User: How does this starting nanobody sit on its target, a methyltransferase domain-containing protein from Cytobacillus firmus?

Target: MESDLFRLLHEKISAVIDTYSADSDTPAFILDAGCGEGSHLEKILGNSRNRTLTGIGLDLSKAGIAQAAKRYKQSIWLVGDLAKSPLADHSMNVILNIFSPSNYKEFKRILVPDGLIIKVVP

Nanobody: QVQLVESGGGSVQAGGSLRLSCAASGNTLSNYSLGWFRQAPGKEREGVAALDAESGRTYYADSVKGRFTVSLDNAKNTVYLQMNSLKPEDTALYYCAALKPQLPTEGGRVILYIYWGQGTQVTVSA

Structure prediction before any mutation:
Amino acid sequence: MESDLFRLLHEKISAVIDTYSADSDTPAFILDAGCGEGSHLEKILGNSRNRTLTGIGLDLSKAGIAQAAKRYKQSIWLVGDLAKSPLADHSMNVILNIFSPSNYKEFKRILVPDGLIIKVVP
Amino acid sequence: QVQLVESGGGSVQAGGSLRLSCAASGNTLSNYSLGWFRQAPGKEREGVAALDAESGRTYYADSVKGRFTVSLDNAKNTVYLQMNSLKPEDTALYYCAALKPQLPTEGGRVILYIYWGQGTQVTVSA
């Protein structure tokens, strides 16, 4: 049961995304860099009022990605190394990096101009 | 920077009560999101209760609903967990956690910090 501080964390992240995207009417992409089995991305998308967001989860764990893909059909799930991701230059509007290692060089490459990075440090 | 120190743990008979305290120093908690977690031997850490200090909303795990109450005393900068009708399965190391309030975003990066206490032991005997 997610009736704890992480529920509040996800709600605050969703609120930041909603505020950030309030002036945009174009389709947008959100990446969970190091998404594991996908639950953080799913909960953040579920809380967001912006229904034009398409979720992408990237993780090295084939097992985690397989589990995410079985459970969460609305998002795209990729097995890959963040250091050399299969994502195109300037293709992501929002990057989530929750309790996972960062790669800011790669984040800069894949993030659109004026894109948003949300990092959570335990 | 916030430092969190838990206290109030101990041993109690089933059916008893304890109140845990989590005193904060370094910053006020009035806009923080606050939580209590616990970890029993051989189990993963689980969320027990949470309080959004800004809105006053509270959340509880199903296993403790109706028995535990989380609260904040702003004057003492202290979060409490009142635990009533304690059961042996409540035996665990209890941790306080605080999610720092987010400042308005300027530019393209937001960093959220979670601060953790060291924990206080609760042992409930049959």

Reply: Its CDR3 pairs backbone to backbone with the target's strand from Ile117 to Val121, while CDR1, CDR2 and framework Phe37 meet the target's N-terminal helix around Leu5 and Leu8. Numbering is sequential, not an antibody scheme, and mutations are always the nanobody's. All structures and outcomes here are computed, not measured.

User: Is the mutant with Gly35 to Tyr and Ala97 to Val a stronger binder?

Reply: No, it's predicted to be far weaker. Both small residues graze target Leu5, and the mutant has no reliable pose, perhaps because added bulk crowds the helix.

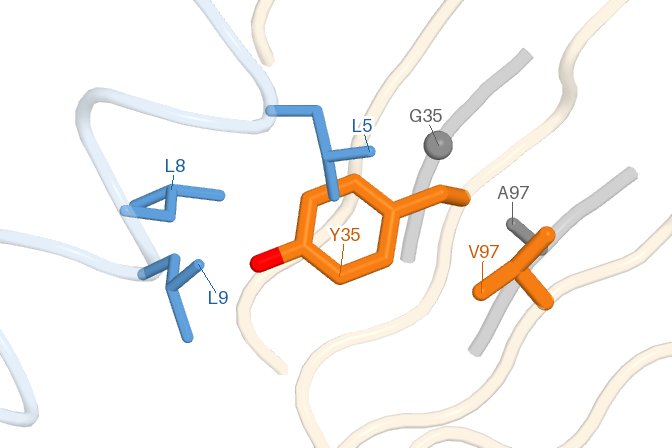
Gly35 to Tyr and Ala97 to Val near target Leu5, with old side chains gray, new ones orange and target residues blue. Here and below, any dashes link polar atoms that lie close in one sampled model; the text goes by what most predictions agree on, which may be fewer bonds.

User: Would Gly35 to Pro with Gly108 to Ile make binding worse or better?

Reply: Far worse, in the prediction. Gly108's backbone hydrogen-bonds to target Ile117, but this mutant cannot be placed confidently. Proline may distort the strand at 35, though either mutation could be responsible.

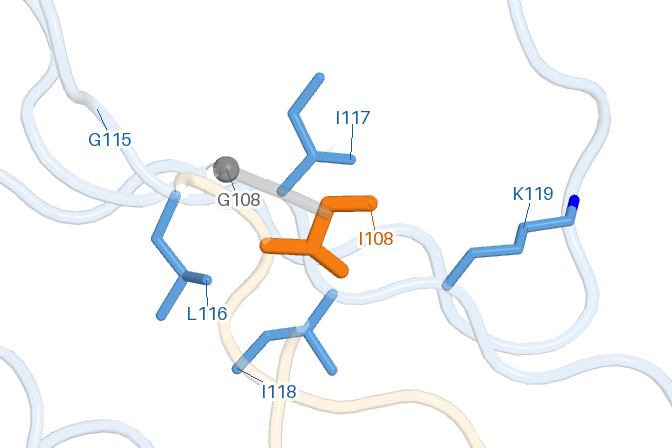
Gly108 to Ile near target Ile117, overlaid on the parent's pose.

User: Is Ser33 to Asn with Asp52 to Tyr worse than the parent?

Reply: Yes, it's modelled as much worse. Both original residues rest on target Leu8. With no dependable mutant pose, the cause is unclear.

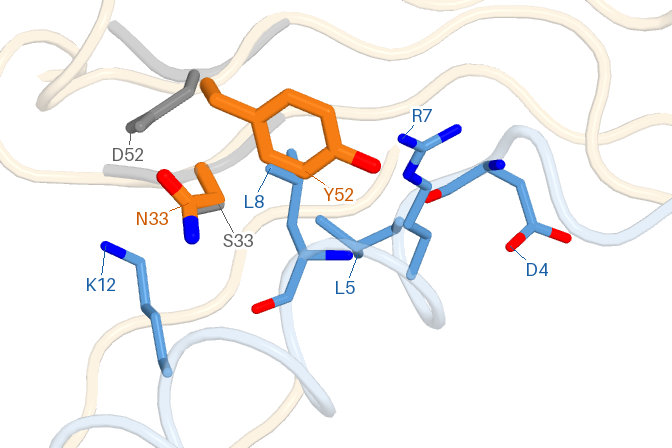
Asp52 to Tyr and Ser33 to Asn near target Leu8, overlaid on the parent's pose.

User: I can only afford mutants that improve binding. Does Asp52 to Lys with Val110 to Ser qualify?

Reply: It doesn't; predicted binding drops sharply, leaving the pose uncertain. Val110 pairs with target Ile117 and Lys119, and serine favors strands less. The charge reversal beside target Leu8 could also matter.

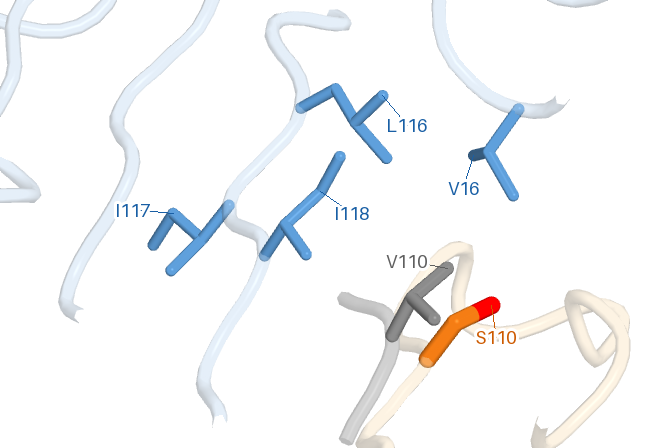
Val110 to Ser near target Val16 and Ile117, overlaid on the parent's pose.

User: Is Ala50 to Phe with Ile111 to Gln a help, a hindrance or neither?

Reply: A large predicted hindrance, with no trustworthy pose. A ring may not fit where Ala50 meets target Asp4, or glutamine may lose Ile111's packing against target Lys119.

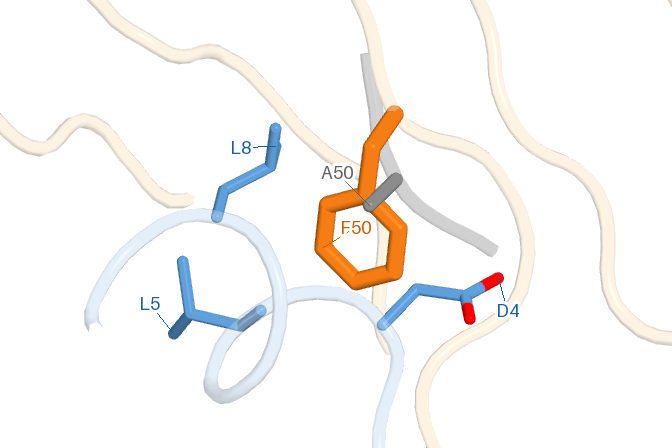
Ala50 to Phe near target Asp4, Leu5 and Leu8.

User: Does Gly108 to Arg with Ile114 to Leu bind more strongly?

Reply: Yes, it's predicted to, and it becomes the parent. Arg108 keeps the backbone bond and reaches target Asp114, plausibly suiting its negative charge. Leu114 retains isoleucine's contacts with target Phe99 and Val121, while the nanobody's Leu99 loses target Leu5. Neither mutation can be credited alone.

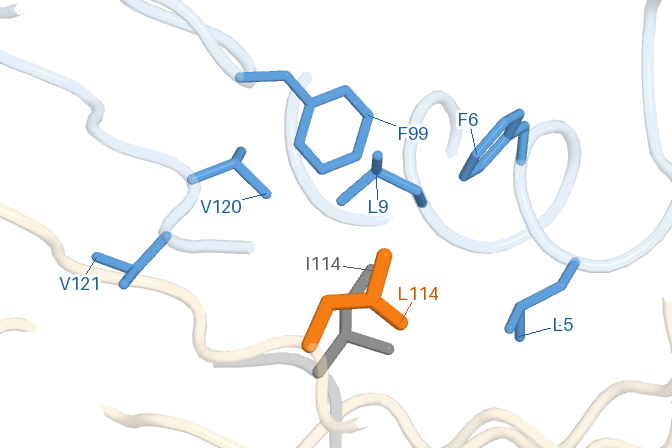
Ile114 to Leu near target Phe99 and Val121.

User: Would Ser33 to Leu with Gly35 to Val be worse or better?

Reply: Much worse, by prediction, with no settled pose against target Leu5 and Leu8. Every replacement of Gly35 so far accompanies such a loss, suggesting little room there.

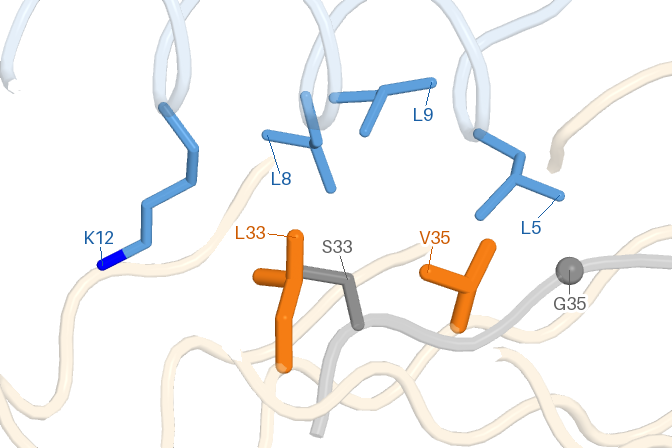
Ser33 to Leu and Gly35 to Val near target Leu5 and Leu8.

User: Does Ala97 to Trp with Arg108 to Val fall below the parent?

Reply: Yes, far below in the model, and its placement is unreliable. Tryptophan may crowd target Leu5, and valine cannot offer arginine's charge to target Asp114.

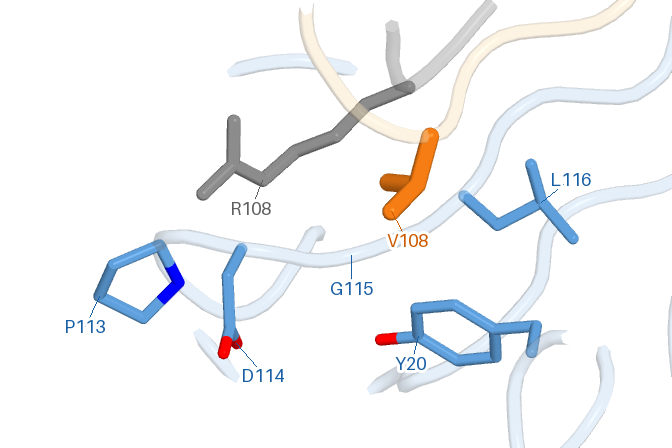
Arg108 to Val near target Tyr20 and Asp114.

User: Does Ser33 to Phe with Arg109 to Leu earn a place in my budget?

Reply: It doesn't; predicted binding goes down. Phe33 keeps target Leu8 and gains Lys12, which the nanobody's Leu99 loses. Position 109 trades target Tyr104 for Ile117, possibly sacrificing a favorable arginine–ring contact.

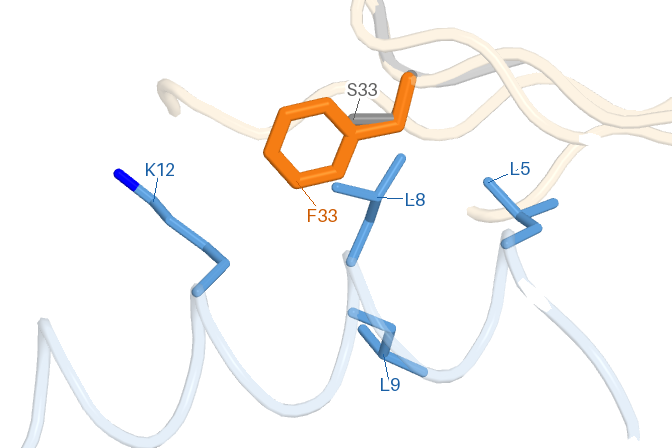
Ser33 to Phe near target Leu8 and Lys12.

User: What's your verdict on Arg57 to Lys with Leu112 to Phe?

Reply: A predicted help, and both are carried forward. Phe112 keeps leucine's backbone bonds and packing on target Ile13 and Val120, adding Leu9, Lys12, Val16 and Ile118. Filling this largely hydrophobic groove between helix and strand may outweigh losing Arg57's salt bridge to target Glu11.

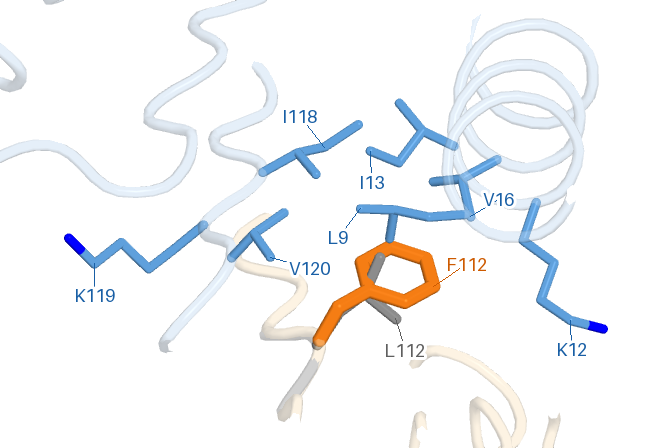
Leu112 to Phe among target Leu9, Ile13, Ile118 and Val120.

User: Is Phe112 to Leu with Leu114 to Tyr a stronger binder?

Reply: No, it's computed to be far weaker. Leu112 gives up the extra groove contacts, while Tyr114 swaps target Leu5 for Leu9. The nanobody's Phe37 and Ala50 also lose target Asp4. The emptier groove probably contributes.

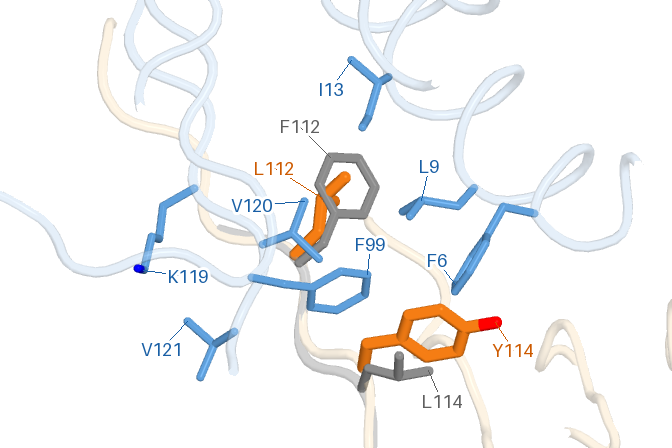
Phe112 to Leu and Leu114 to Tyr near target Leu9, Ile13 and Phe99.

User: Would Ser33 to Leu with Ser55 to Thr make things worse or better?

Reply: Better, in the prediction, making this the parent. Leu33 extends from target Leu8 to Leu9 and Lys12, and the nanobody's Asp52 and Glu54 gain salt bridges to that lysine, though Phe37 loses target Asp4 and Phe6. Position 55 makes no lasting contact either way, so leucine is the likelier contributor. That also points to Val35 as the problem in the earlier Leu33 mutant.

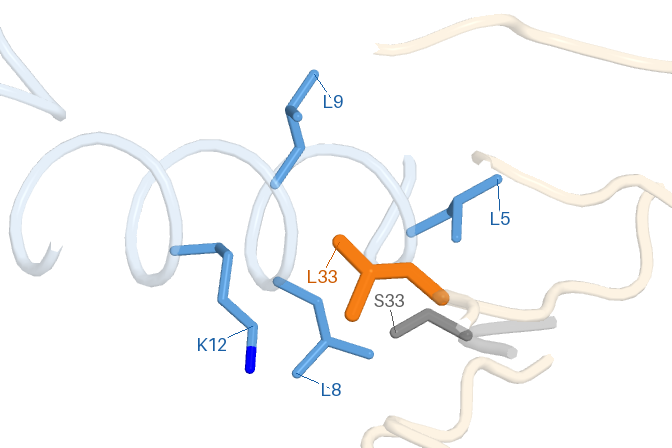
Ser33 to Leu near target Leu8, Leu9 and Lys12.

User: Is Leu99 to Asn with Arg108 to Lys worse than the parent?

Reply: Yes, predicted to be far worse. Leu99 covers target Leu5, Phe6 and Leu9, whereas polar asparagine only brushes Leu9. Lys108 keeps the backbone bond but loses arginine's packing on target Tyr20, Asp114 and Leu116, so charge alone seems insufficient for those contacts.

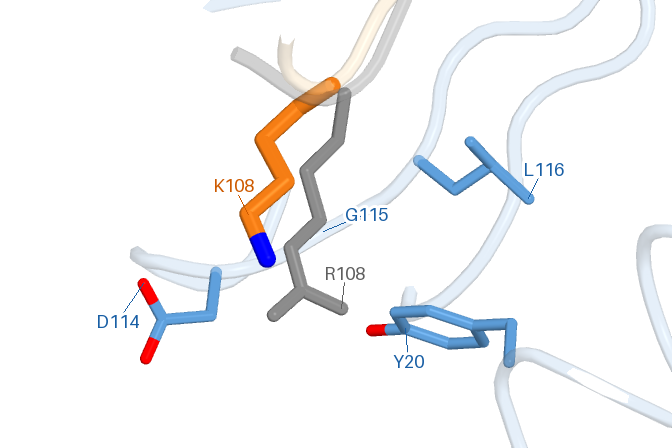
Arg108 to Lys near target Tyr20, Asp114 and Leu116.

User: Does Leu99 to Asp with Phe112 to Asn qualify for my budget?

Reply: It doesn't; modelled binding falls steeply and no convincing pose remains. Both parent residues cover hydrophobic surface around target Leu9, where burying polar groups is probably costly.

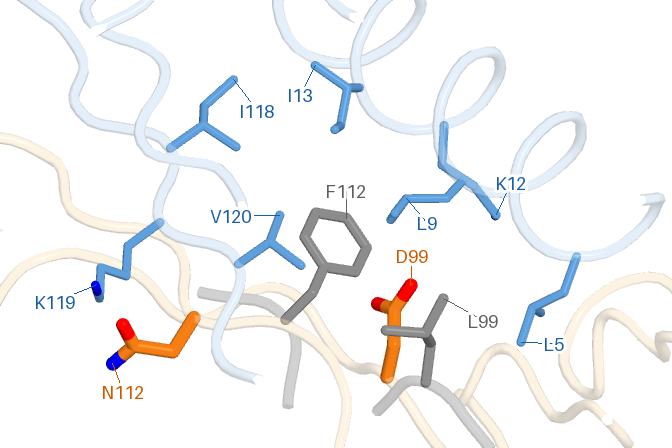
Phe112 to Asn and Leu99 to Asp near target Leu5, Leu9 and Ile13.

User: Does Arg109 to Trp with Leu114 to Ile help or hinder?

Reply: It's expected to hinder greatly. Trp109 adds target Phe107 and Lys119, but Ile114 loses target Pro122. In CDR2, Lys57 loses a salt bridge the parent makes to target Glu11, and Tyr59 its hydrogen bond to target Arg7. The local contacts don't explain those distant losses.

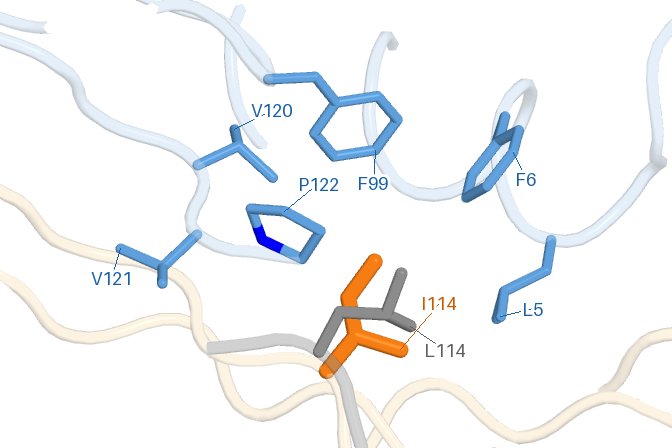
Leu114 to Ile near target Phe6, Phe99 and Pro122.

User: Is Tyr59 to Arg with Ile111 to Val a stronger binder?

Reply: No, it's predicted to bind about as well, so the parent stays. Arg59 replaces tyrosine's hydrogen bonds to target Arg7 and Glu11 with salt bridges to Asp4 and Glu11, perhaps offset by repulsion from Arg7. Val111 still touches target Lys119.

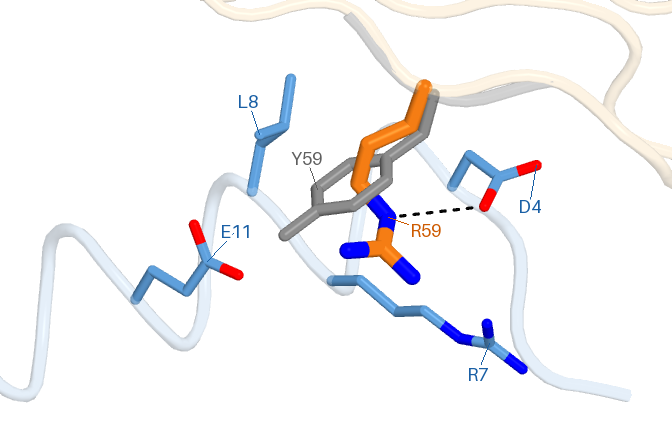
Tyr59 to Arg near target Asp4, Arg7 and Glu11.

User: Which design is best overall, and what does this target want?

Reply: The best carries Leu33, Thr55, Lys57, Arg108, Phe112 and Leu114. It is predicted to bind far better than the start, with a confidently modelled interface.

Final design: QVQLVESGGGSVQAGGSLRLSCAASGNTLSNYLLGWFRQAPGKEREGVAALDAETGKTYYADSVKGRFTVSLDNAKNTVYLQMNSLKPEDTALYYCAALKPQLPTEGRRVIFYLYWGQGTQVTVSA

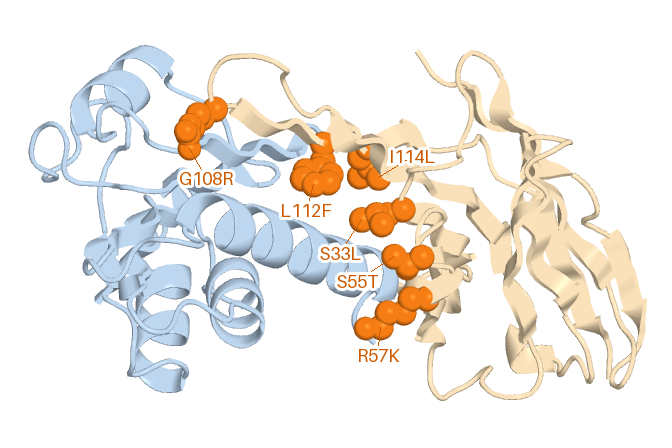
The final complex, target pale blue and nanobody pale orange, with mutated side chains as orange spheres.

The predictions favor a CDR3 that pairs with target Ile117, Lys119 and Val121, with phenylalanine at 112 filling the neighboring groove. They favor leucines at 33, 99 and 114 over the hydrophobic surface of target Phe6, Leu8, Leu9 and Phe99. Around that core, they favor arginines at 108 and 109 near target Asp114 and Tyr104, acidic residues at 52 and 54 facing target Lys12, and polar partners at 57 and 59 for target Glu11.

They disfavor enlarging the nanobody's Gly35, Ala50 or Ala97, and polar side chains at 99 or 112. Because mutations come in pairs, each single-position preference remains an inference.